The target is a heavy-metal-associated domain-containing protein from Pseudomonadota.

Its sequence: MKSIDLRVEGMTCASCVRHVNSALASVAGVDEVSIDLATGRVRVSGDADAQALVAALQDAGYPARREASAPEASKARGCGGGSCCCH

The starting nanobody, numbered sequentially along its chain: QVQLQESGGGLVQPGGSLRLSCAASGSSDHDTTMGWYRQTPGNQRELVATIDSDGTPDYADSLKGRFTISRENAENTVYLQMNSLKPEDTAIYYCKYVPYESPYYFRIYWGQGTQVTVSS

The two are predicted to dock like this:
């Protein structure tokens, strides 16, 4: 039995969290899911494949990636030419 | 503690019908998803059907029209009506129960399985 930690974006309300829960519950090998809404972190226990979990969440409209305590890939100062994410 | 009671399996001739039932105890008043999966030796469990708390079913594409899932929320019971059974439907059928105890935590429970055998 293993656990996978994910960072899931877009979980801002209760109905969003319900959609995330439903998408995760449909993936083969999922035994248990714990969500920390404050951080957007989701822990999934079982034998599910990390890529299948991410795909299910993306199909539901929630960007996600596997988290191994690494920082976000997009640093704010990496934006090209604009003030959008660098403000 | 959640307990699942499965019943309704057995031996049936091709073209026959069976109705499986699964009652969940030890959890209530939650938003839940219930369903059925099946497994043959040497293969992974495959989806048969699920049904959520509002009664919306989801079926494996190959089984549409032969199998019907339904639920009785007052008794936390899910049913699978299997019609026009074929030998390839022979498998162990597992009940799946997902109580969403909070918006931030759920656990999936599985029954012990019930054998369905379709043979002449």
């Amino acid at each position: 039995m293993k656990s996978i930690d994910l960072r899931v974006e877009g979980m801002t309300c209760a109905s969003c969290v319900r959609h995330v829960n439903s998408a995760l519950a449909s993936v083969a090998g999922v035994d248990e899911v714990s969500i920390d809404l404050a951080t957007g972190r989701v822990r999934v226990s079982g034998d599910a494949d990390a890529q299948a979990l991410v795909a299910a969440l993306q199909d539901a409209g929630y960007p996600a990636r596997r988290e191994a305590s690494a920082p976000e890939a997009s640093k704010a100062r990496g934006c090209g030419g604009g003030s959008c994410c660098c403000h | 503690q959640v307990q699942l009671q499965e019943s309704g399996g057995g031996l049936v001739q091709p073209g026959g019908s069976l109705r499986l039932s699964c009652a969940a105890s030890g959890s209530s008043d939650h938003d839940t998803t219930m369903g059925w999966y099946r497994q043959t030796p040497g293969n992974q469990r495959e989806l048969v059907a699920t049904i959520d708390s509002d009664g919306t079913p989801d079926y494996a594409d190959s089984l549409k029209g032969r199998f019907t899932i339904s639920r009785e929320n007052a008794e936390n019971t899910v049913y699978l009506q299997m019609n026009s059974l074929k030998p390839e439907d022979t498998a162990i059928y597992y009940c799946k129960y997902v109580p969403y105890e909070s918006p931030y935590y759920f656990r999936i429970y599985w029954g012990q399985g019930t054998q369905v055998t379709v043979s002449s």

All structures and binding effects described here are computed, and none has been tested by experiment.

If Y100H/Y104A/Y105F/F106V were made in the starting nanobody, binding would probably be severely compromised. These CDR3 aromatics carry much of the original interface: Y100 lies against target N21, Y104 against V17 and L37, Y105 against E32 and S34, and F106 against N21, A25 and V33. The mutant has no reliable pose. It gives up considerable hydrophobic surface along with the Y105 hydroxyl, a likely partner for E32, but no single change can be blamed.

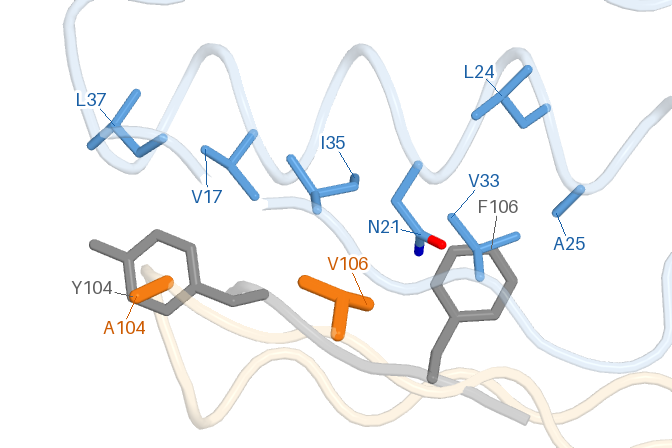
F106V and Y104A near target V17, N21, A25, V33 and L37, with old side chains in gray, new ones in orange and target residues in blue. The close-ups each come from a single predicted structure, whose polar contacts are dashed; the text goes by what most predictions agree on, which may be fewer bonds.

Carrying D31Q/V98E/R107Y/I108W, the binder is predicted to bind far worse than the starting design, and its placement becomes uncertain. D31Q removes the CDR1 charge that pairs with target R18, while V98E adds a charge at a CDR3 position with no steady contact. R107 originally rests on target E32, and I108 on target V30 and D31. Two bulky rings here may disturb the backbone pairing between I108 and the target's strand.

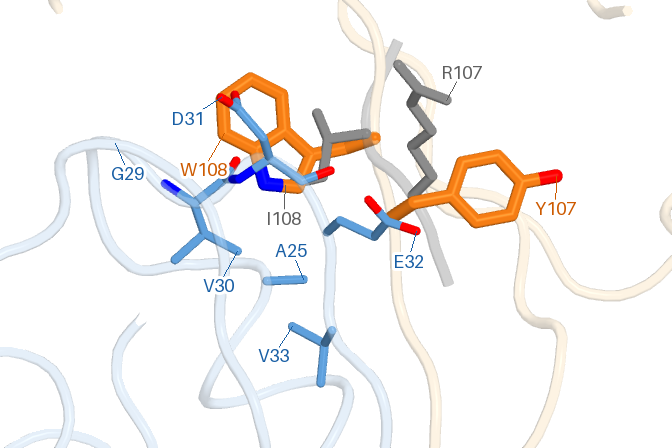
I108W and R107Y, overlaid on the earlier design's pose, near target A25, V30, D31 and E32.

If T33I/T56R/D58E is tested, it should come out behind the starting design. Neither T33 in CDR1 nor T56 and D58 in CDR2 touches the target consistently, and the mutant cannot be docked with confidence. The contacts offer no explanation.

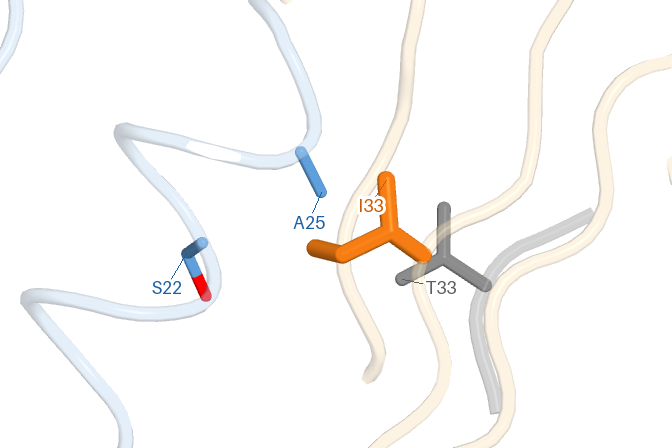
T33I near target S22 and A25.

With T33I/D54E, binding would probably be weakened. D54 is another CDR2 residue without a steady contact, and again no dependable pose emerges. This mutant shares T33I with the previous one, but both include CDR2 changes, so the isoleucine's own effect is unresolved.

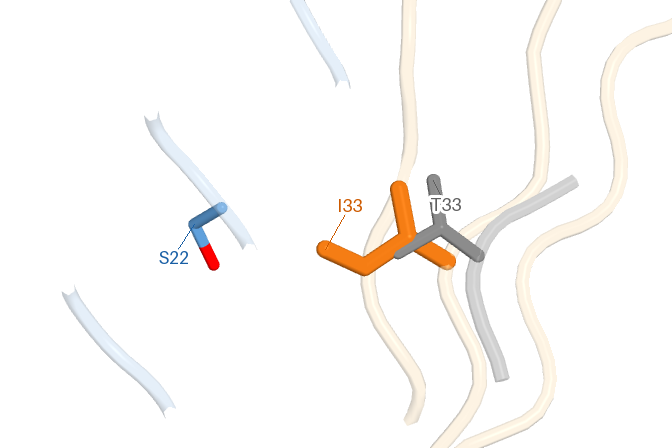
T33I near target S22.

Carrying T33I/S53T/Y100F/F106S, the binder is expected to bind better than the starting design. I33 now reaches S22 on the target's helix, and F100 spreads across R18, N21 and S22, where tyrosine met only N21. S106 gives up the phenylalanine's packing but hydrogen-bonds to N21 and keeps the backbone pairing with target V33. Nearby, binder P103 settles against A14 and R18, and the Y105 backbone also bonds to N21. T53 in CDR2 makes no steady contact.

My reading is that a small polar residue suits the amide of N21 and lets CDR3 sit closer to the helix, although the credit belongs to the set. Evidently T33I can be accommodated. All four changes are carried forward.

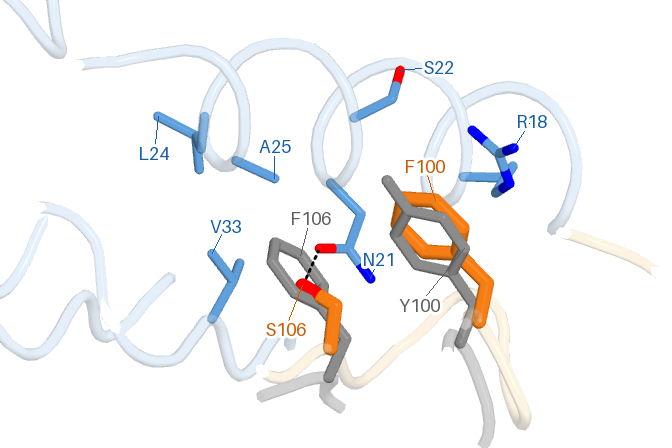
F106S and Y100F near target R18, N21, S22, A25 and V33.

If D29P/P99A is tested, it should come out ahead of the best design so far. Neither position, in CDR1 and CDR3 respectively, contacts the target steadily before or after. Binder V98 gains packing on target A25, while the P103 contact with A14 and the Y105 backbone bond to N21 drop out. That exchange does not clearly explain the gain, which may come from altered loop shape as one proline is added and another removed. Both changes are kept.

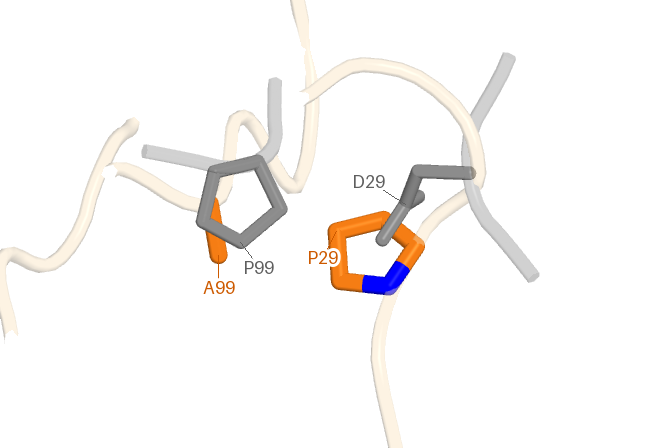
D29P and P99A, with no target residue close enough to be drawn.

If D31E/Y104F/Y105D/I108P were made, binding would probably suffer badly. The mutant has no trustworthy pose. D31E keeps the charge facing target R18 but lengthens its reach, and Y104F keeps the ring that covers V17 and L37. The other changes look harsher: Y105D puts an acid beside target E32, and I108P removes the backbone NH from a residue that pairs with target D31. Either could plausibly loosen CDR3 from the strand.

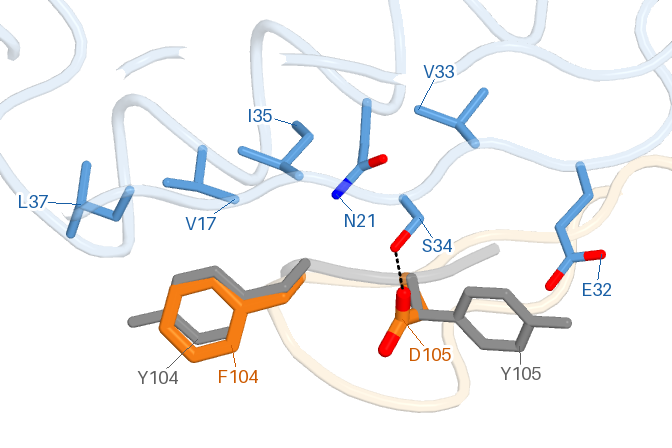
Y104F and Y105D near target V17, E32, S34, I35 and L37.

Carrying K96L/Y104W, the binder is modelled as binding worse than the best design so far. K96, at the base of CDR3, donates a hydrogen bond to the backbone of target A25, whereas leucine cannot and only grazes that residue. W104 keeps the backbone pairing with target I35, but packs against I35 instead of V17 and L37. Its neighbor P103 loses its hold on R18 and N21, suggesting that the larger ring displaces the loop. A new contact between binder I108 and target E32 apparently does not compensate.

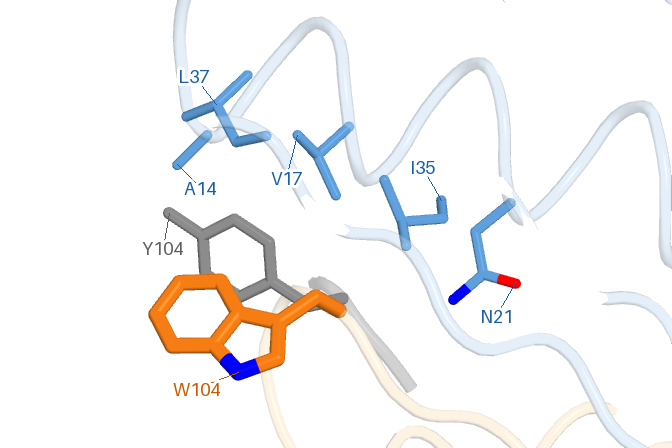
Y104W near target V17, N21, I35 and L37.

If D31Q/Y104R is tested, it should fall behind the best design so far. Neutral Q31 loses the salt bridge to target R18, and binder D52 and P103 also let go of that arginine. R104 preserves the backbone pairing and lies along target V17 and I35, but no longer covers L37. Both the lost charge pairing and the replacement of a ring on a hydrophobic patch are plausible costs.

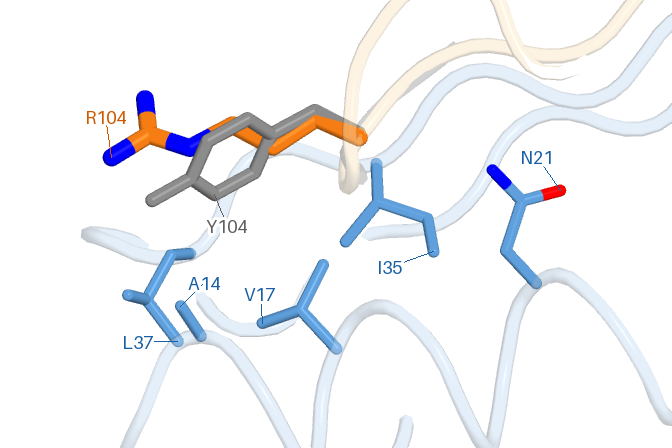
Y104R near target V17, I35 and L37.

With D31G/F100W/Y104W, binding would probably be greatly reduced. Glycine removes the acid that meets target R18, and the tryptophans enlarge the rings lying on R18, N21 and S22 and on V17 and L37. Crowding against the helix is conceivable, but the pose is too uncertain to show it.

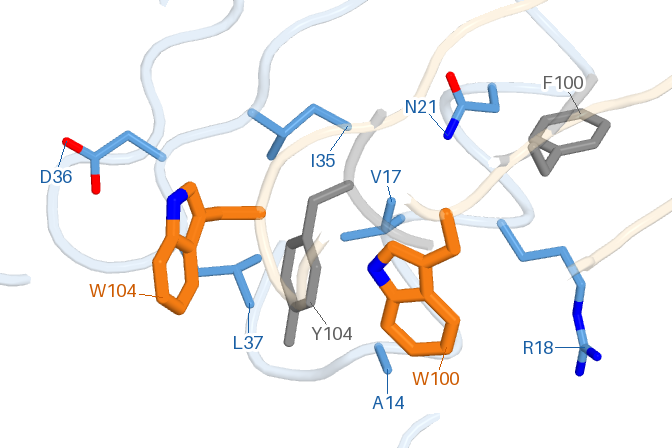
Y104W and F100W near target V17, R18, N21 and L37.

Carrying K96A/F100V/Y105K/S106D, the binder is predicted to bind far worse than the best design so far, with no settled pose. Alanine cannot make the lysine's bond to target A25, and valine offers the helix less surface than phenylalanine. Y105K removes the ring over E32 and S34, while S106D puts a charge where serine bonds to N21. Any attraction between K105 and target E32 is not enough to rescue the combination.

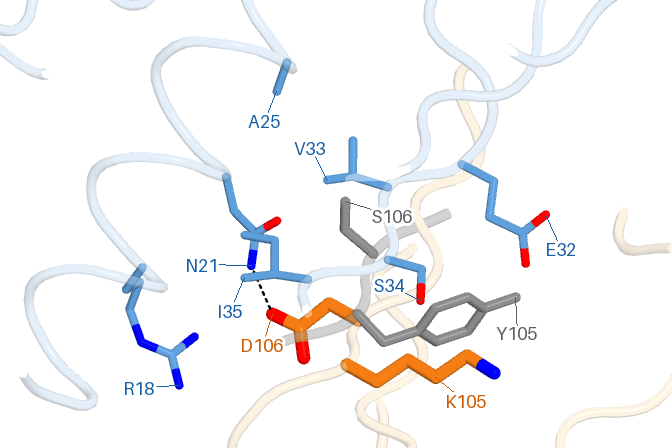
S106D and Y105K near target N21, E32, V33 and S34.

If F100T/Y105F/R107Y/I108F is tested, it should finish far behind the best design so far. Threonine removes the ring from the target's helix, and F105 lacks a hydroxyl to offer E32. R107 only brushes target D31 and E32, but tyrosine forfeits its complementary charge, and F108 adds bulk where isoleucine fits against A25, V30 and D31. With no credible pose, these possible costs cannot be separated.

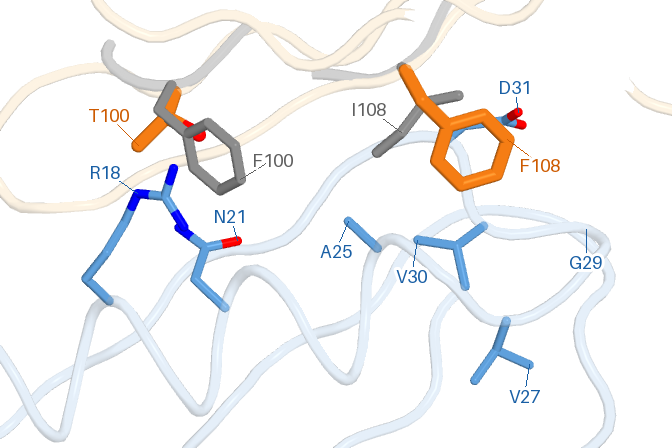
I108F and F100T, overlaid on the earlier design's pose, near target R18, N21, A25, V30 and D31.

If I33Q/I108G were made, binding would probably be about unchanged. Q33 hydrogen-bonds to target S22, which I33 by now only skims. G108 loses the side-chain packing but keeps the backbone bond to target D31. Meanwhile, binder Y37 meets target S26 and A28, K96 bonds to the backbone of V30, and D52 loses its salt bridge to R18. The isoleucine at 108 thus seems dispensable when the backbone pairing survives and other contacts form. Neither change is retained.

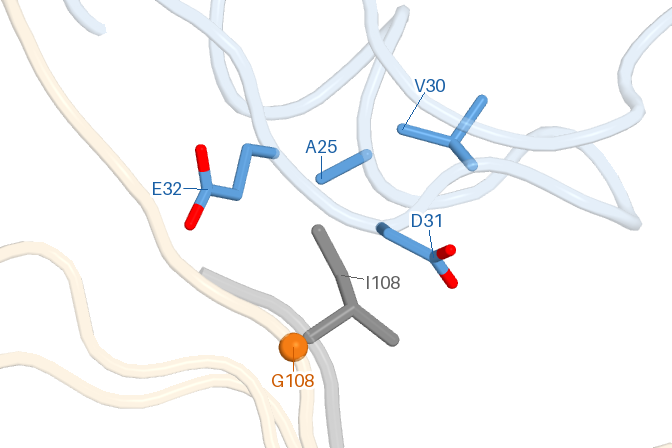
I108G near target A25, V30, D31 and E32.

Carrying Y105E/I108H, the binder is expected to bind less well than the best design so far. E105 loses the tyrosine's hydrogen bond and packing with target E32, perhaps repelled by it, and makes only glancing contact with V33 and S34. H108 keeps the isoleucine's contacts and adds V33, and binder Y37 reaches S26. However, K96 and V98 come away from target A25, and F100 from S22. Extra contact on the strand appears to be poor compensation for a looser grip elsewhere.

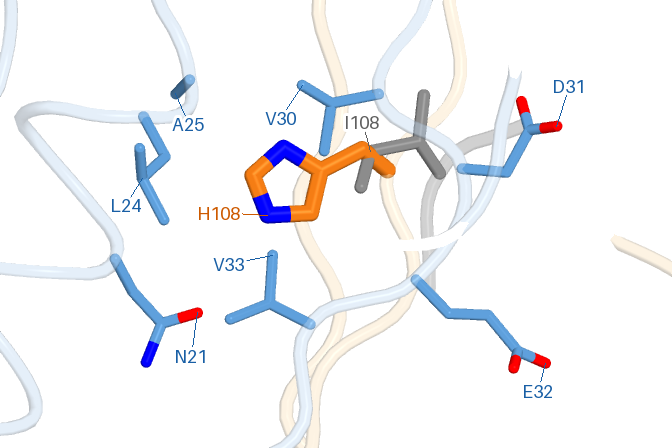
I108H near target A25, V30, D31 and V33.

If S102A/R107E is tested, it should land far behind the best design so far. Both CDR3 residues make only marginal contact, S102 with target N21 and R107 with target D31 and E32, yet the mutant has no convincing pose. I suspect the charge reversal beside two acids, since electrostatics can act without close packing. The serine hydroxyl might also help shape the loop.

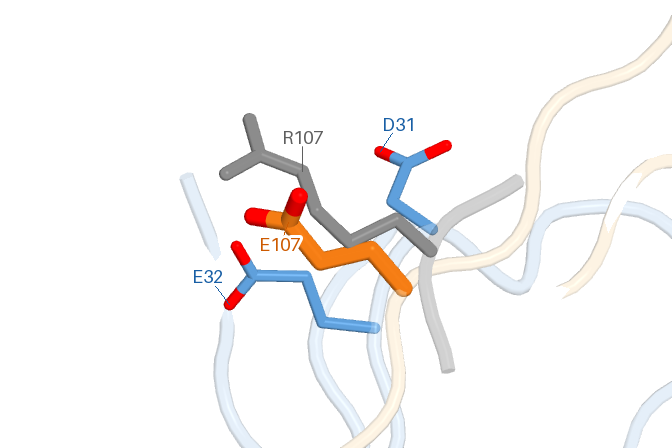
R107E near target D31 and E32.

With S28T/T32N/E101P, binding would probably be improved. Binder positions 28 and 32 in CDR1 and 101 in CDR3 have no steady target contact in either form. Even so, P103 regains target A14 and the Y105 backbone regains N21, while the D52 bridge to R18 and the V98 contact with A25 are lost. Proline may stiffen CDR3 in a useful shape, though its effect is not isolated. All three changes are carried forward.

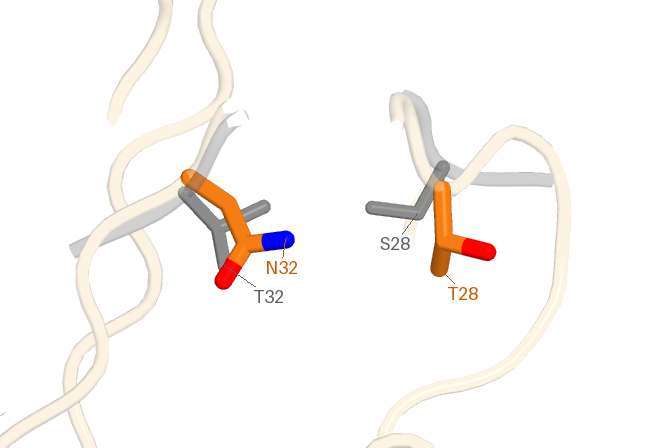
S28T and T32N, with no target residue close enough to be drawn.

Carrying G55Y/T56R, the binder is predicted to bind better than the best design so far. These CDR2 positions stay clear of steady contact before and after, so the interface does not account for the gain. T56R also appeared in the unfavorable T33I/T56R/D58E mutant, which suggests that its companions or background matter. Both changes are kept.

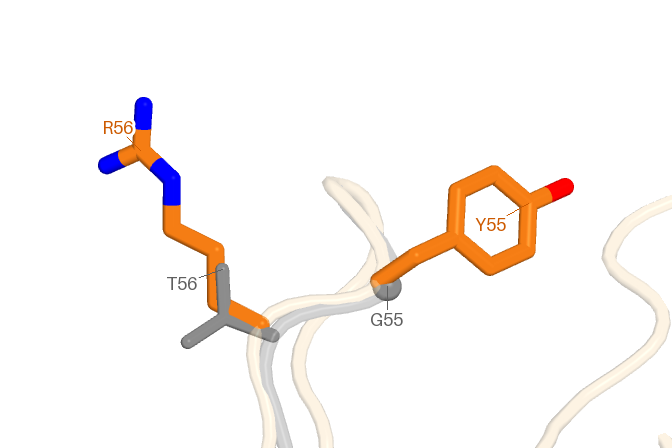
G55Y and T56R, with no target residue close enough to be drawn.

This last mutant is the best overall, with a confidently modelled interface and far better predicted binding than the start. It combines S28T/D29P/T32N/T33I in CDR1, S53T/G55Y/T56R in CDR2 and P99A/Y100F/E101P/F106S in CDR3.

Its sequence: QVQLQESGGGLVQPGGSLRLSCAASGSTPHDNIMGWYRQTPGNQRELVATIDTDYRPDYADSLKGRFTISRENAENTVYLQMNSLKPEDTAIYYCKYVAFPSPYYSRIYWGQGTQVTVSS

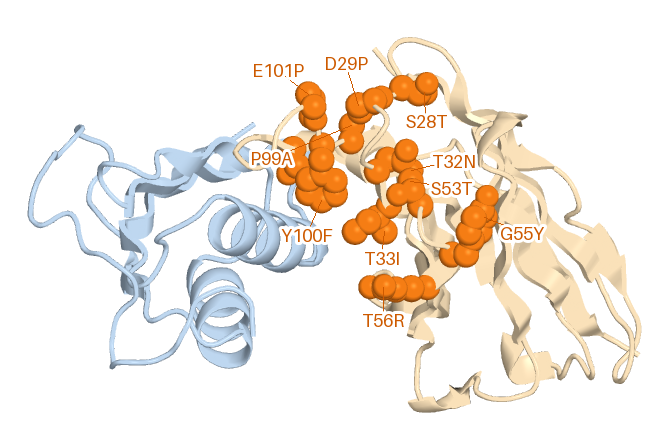
The final complex, with the target in pale blue, the binder in pale orange and side chains that differ from the start as orange spheres.

The predictions favor a CDR3 that pairs with the target's strand while covering the neighboring helix. The backbones of binder residues 104, 106 and 108 bond to target I35, V33 and D31. Along that stretch, the preferred side chains are tyrosine at 104 over V17 and L37, tyrosine at 105 against E32 and S34, and a small serine at 106 bonding to N21. Isoleucine fits at 108, though glycine is tolerated alongside I33Q. On the helix, the models favor phenylalanine at 100 across R18, N21 and S22, and P103 against A14 and R18, with an aspartate at binder 31 pairing with R18 and a lysine at 96 bonding to the backbone of A25. Changes outside the direct contacts can also help, perhaps through loop shape.

The predictions argue against acids at binder 105 or 107 near target D31 and E32, loss of the charge facing R18, replacement of the rings at 100 and 104, and proline or large rings at 108. Because every mutant combines several changes, these preferences are inferences from combinations and remain to be tested individually.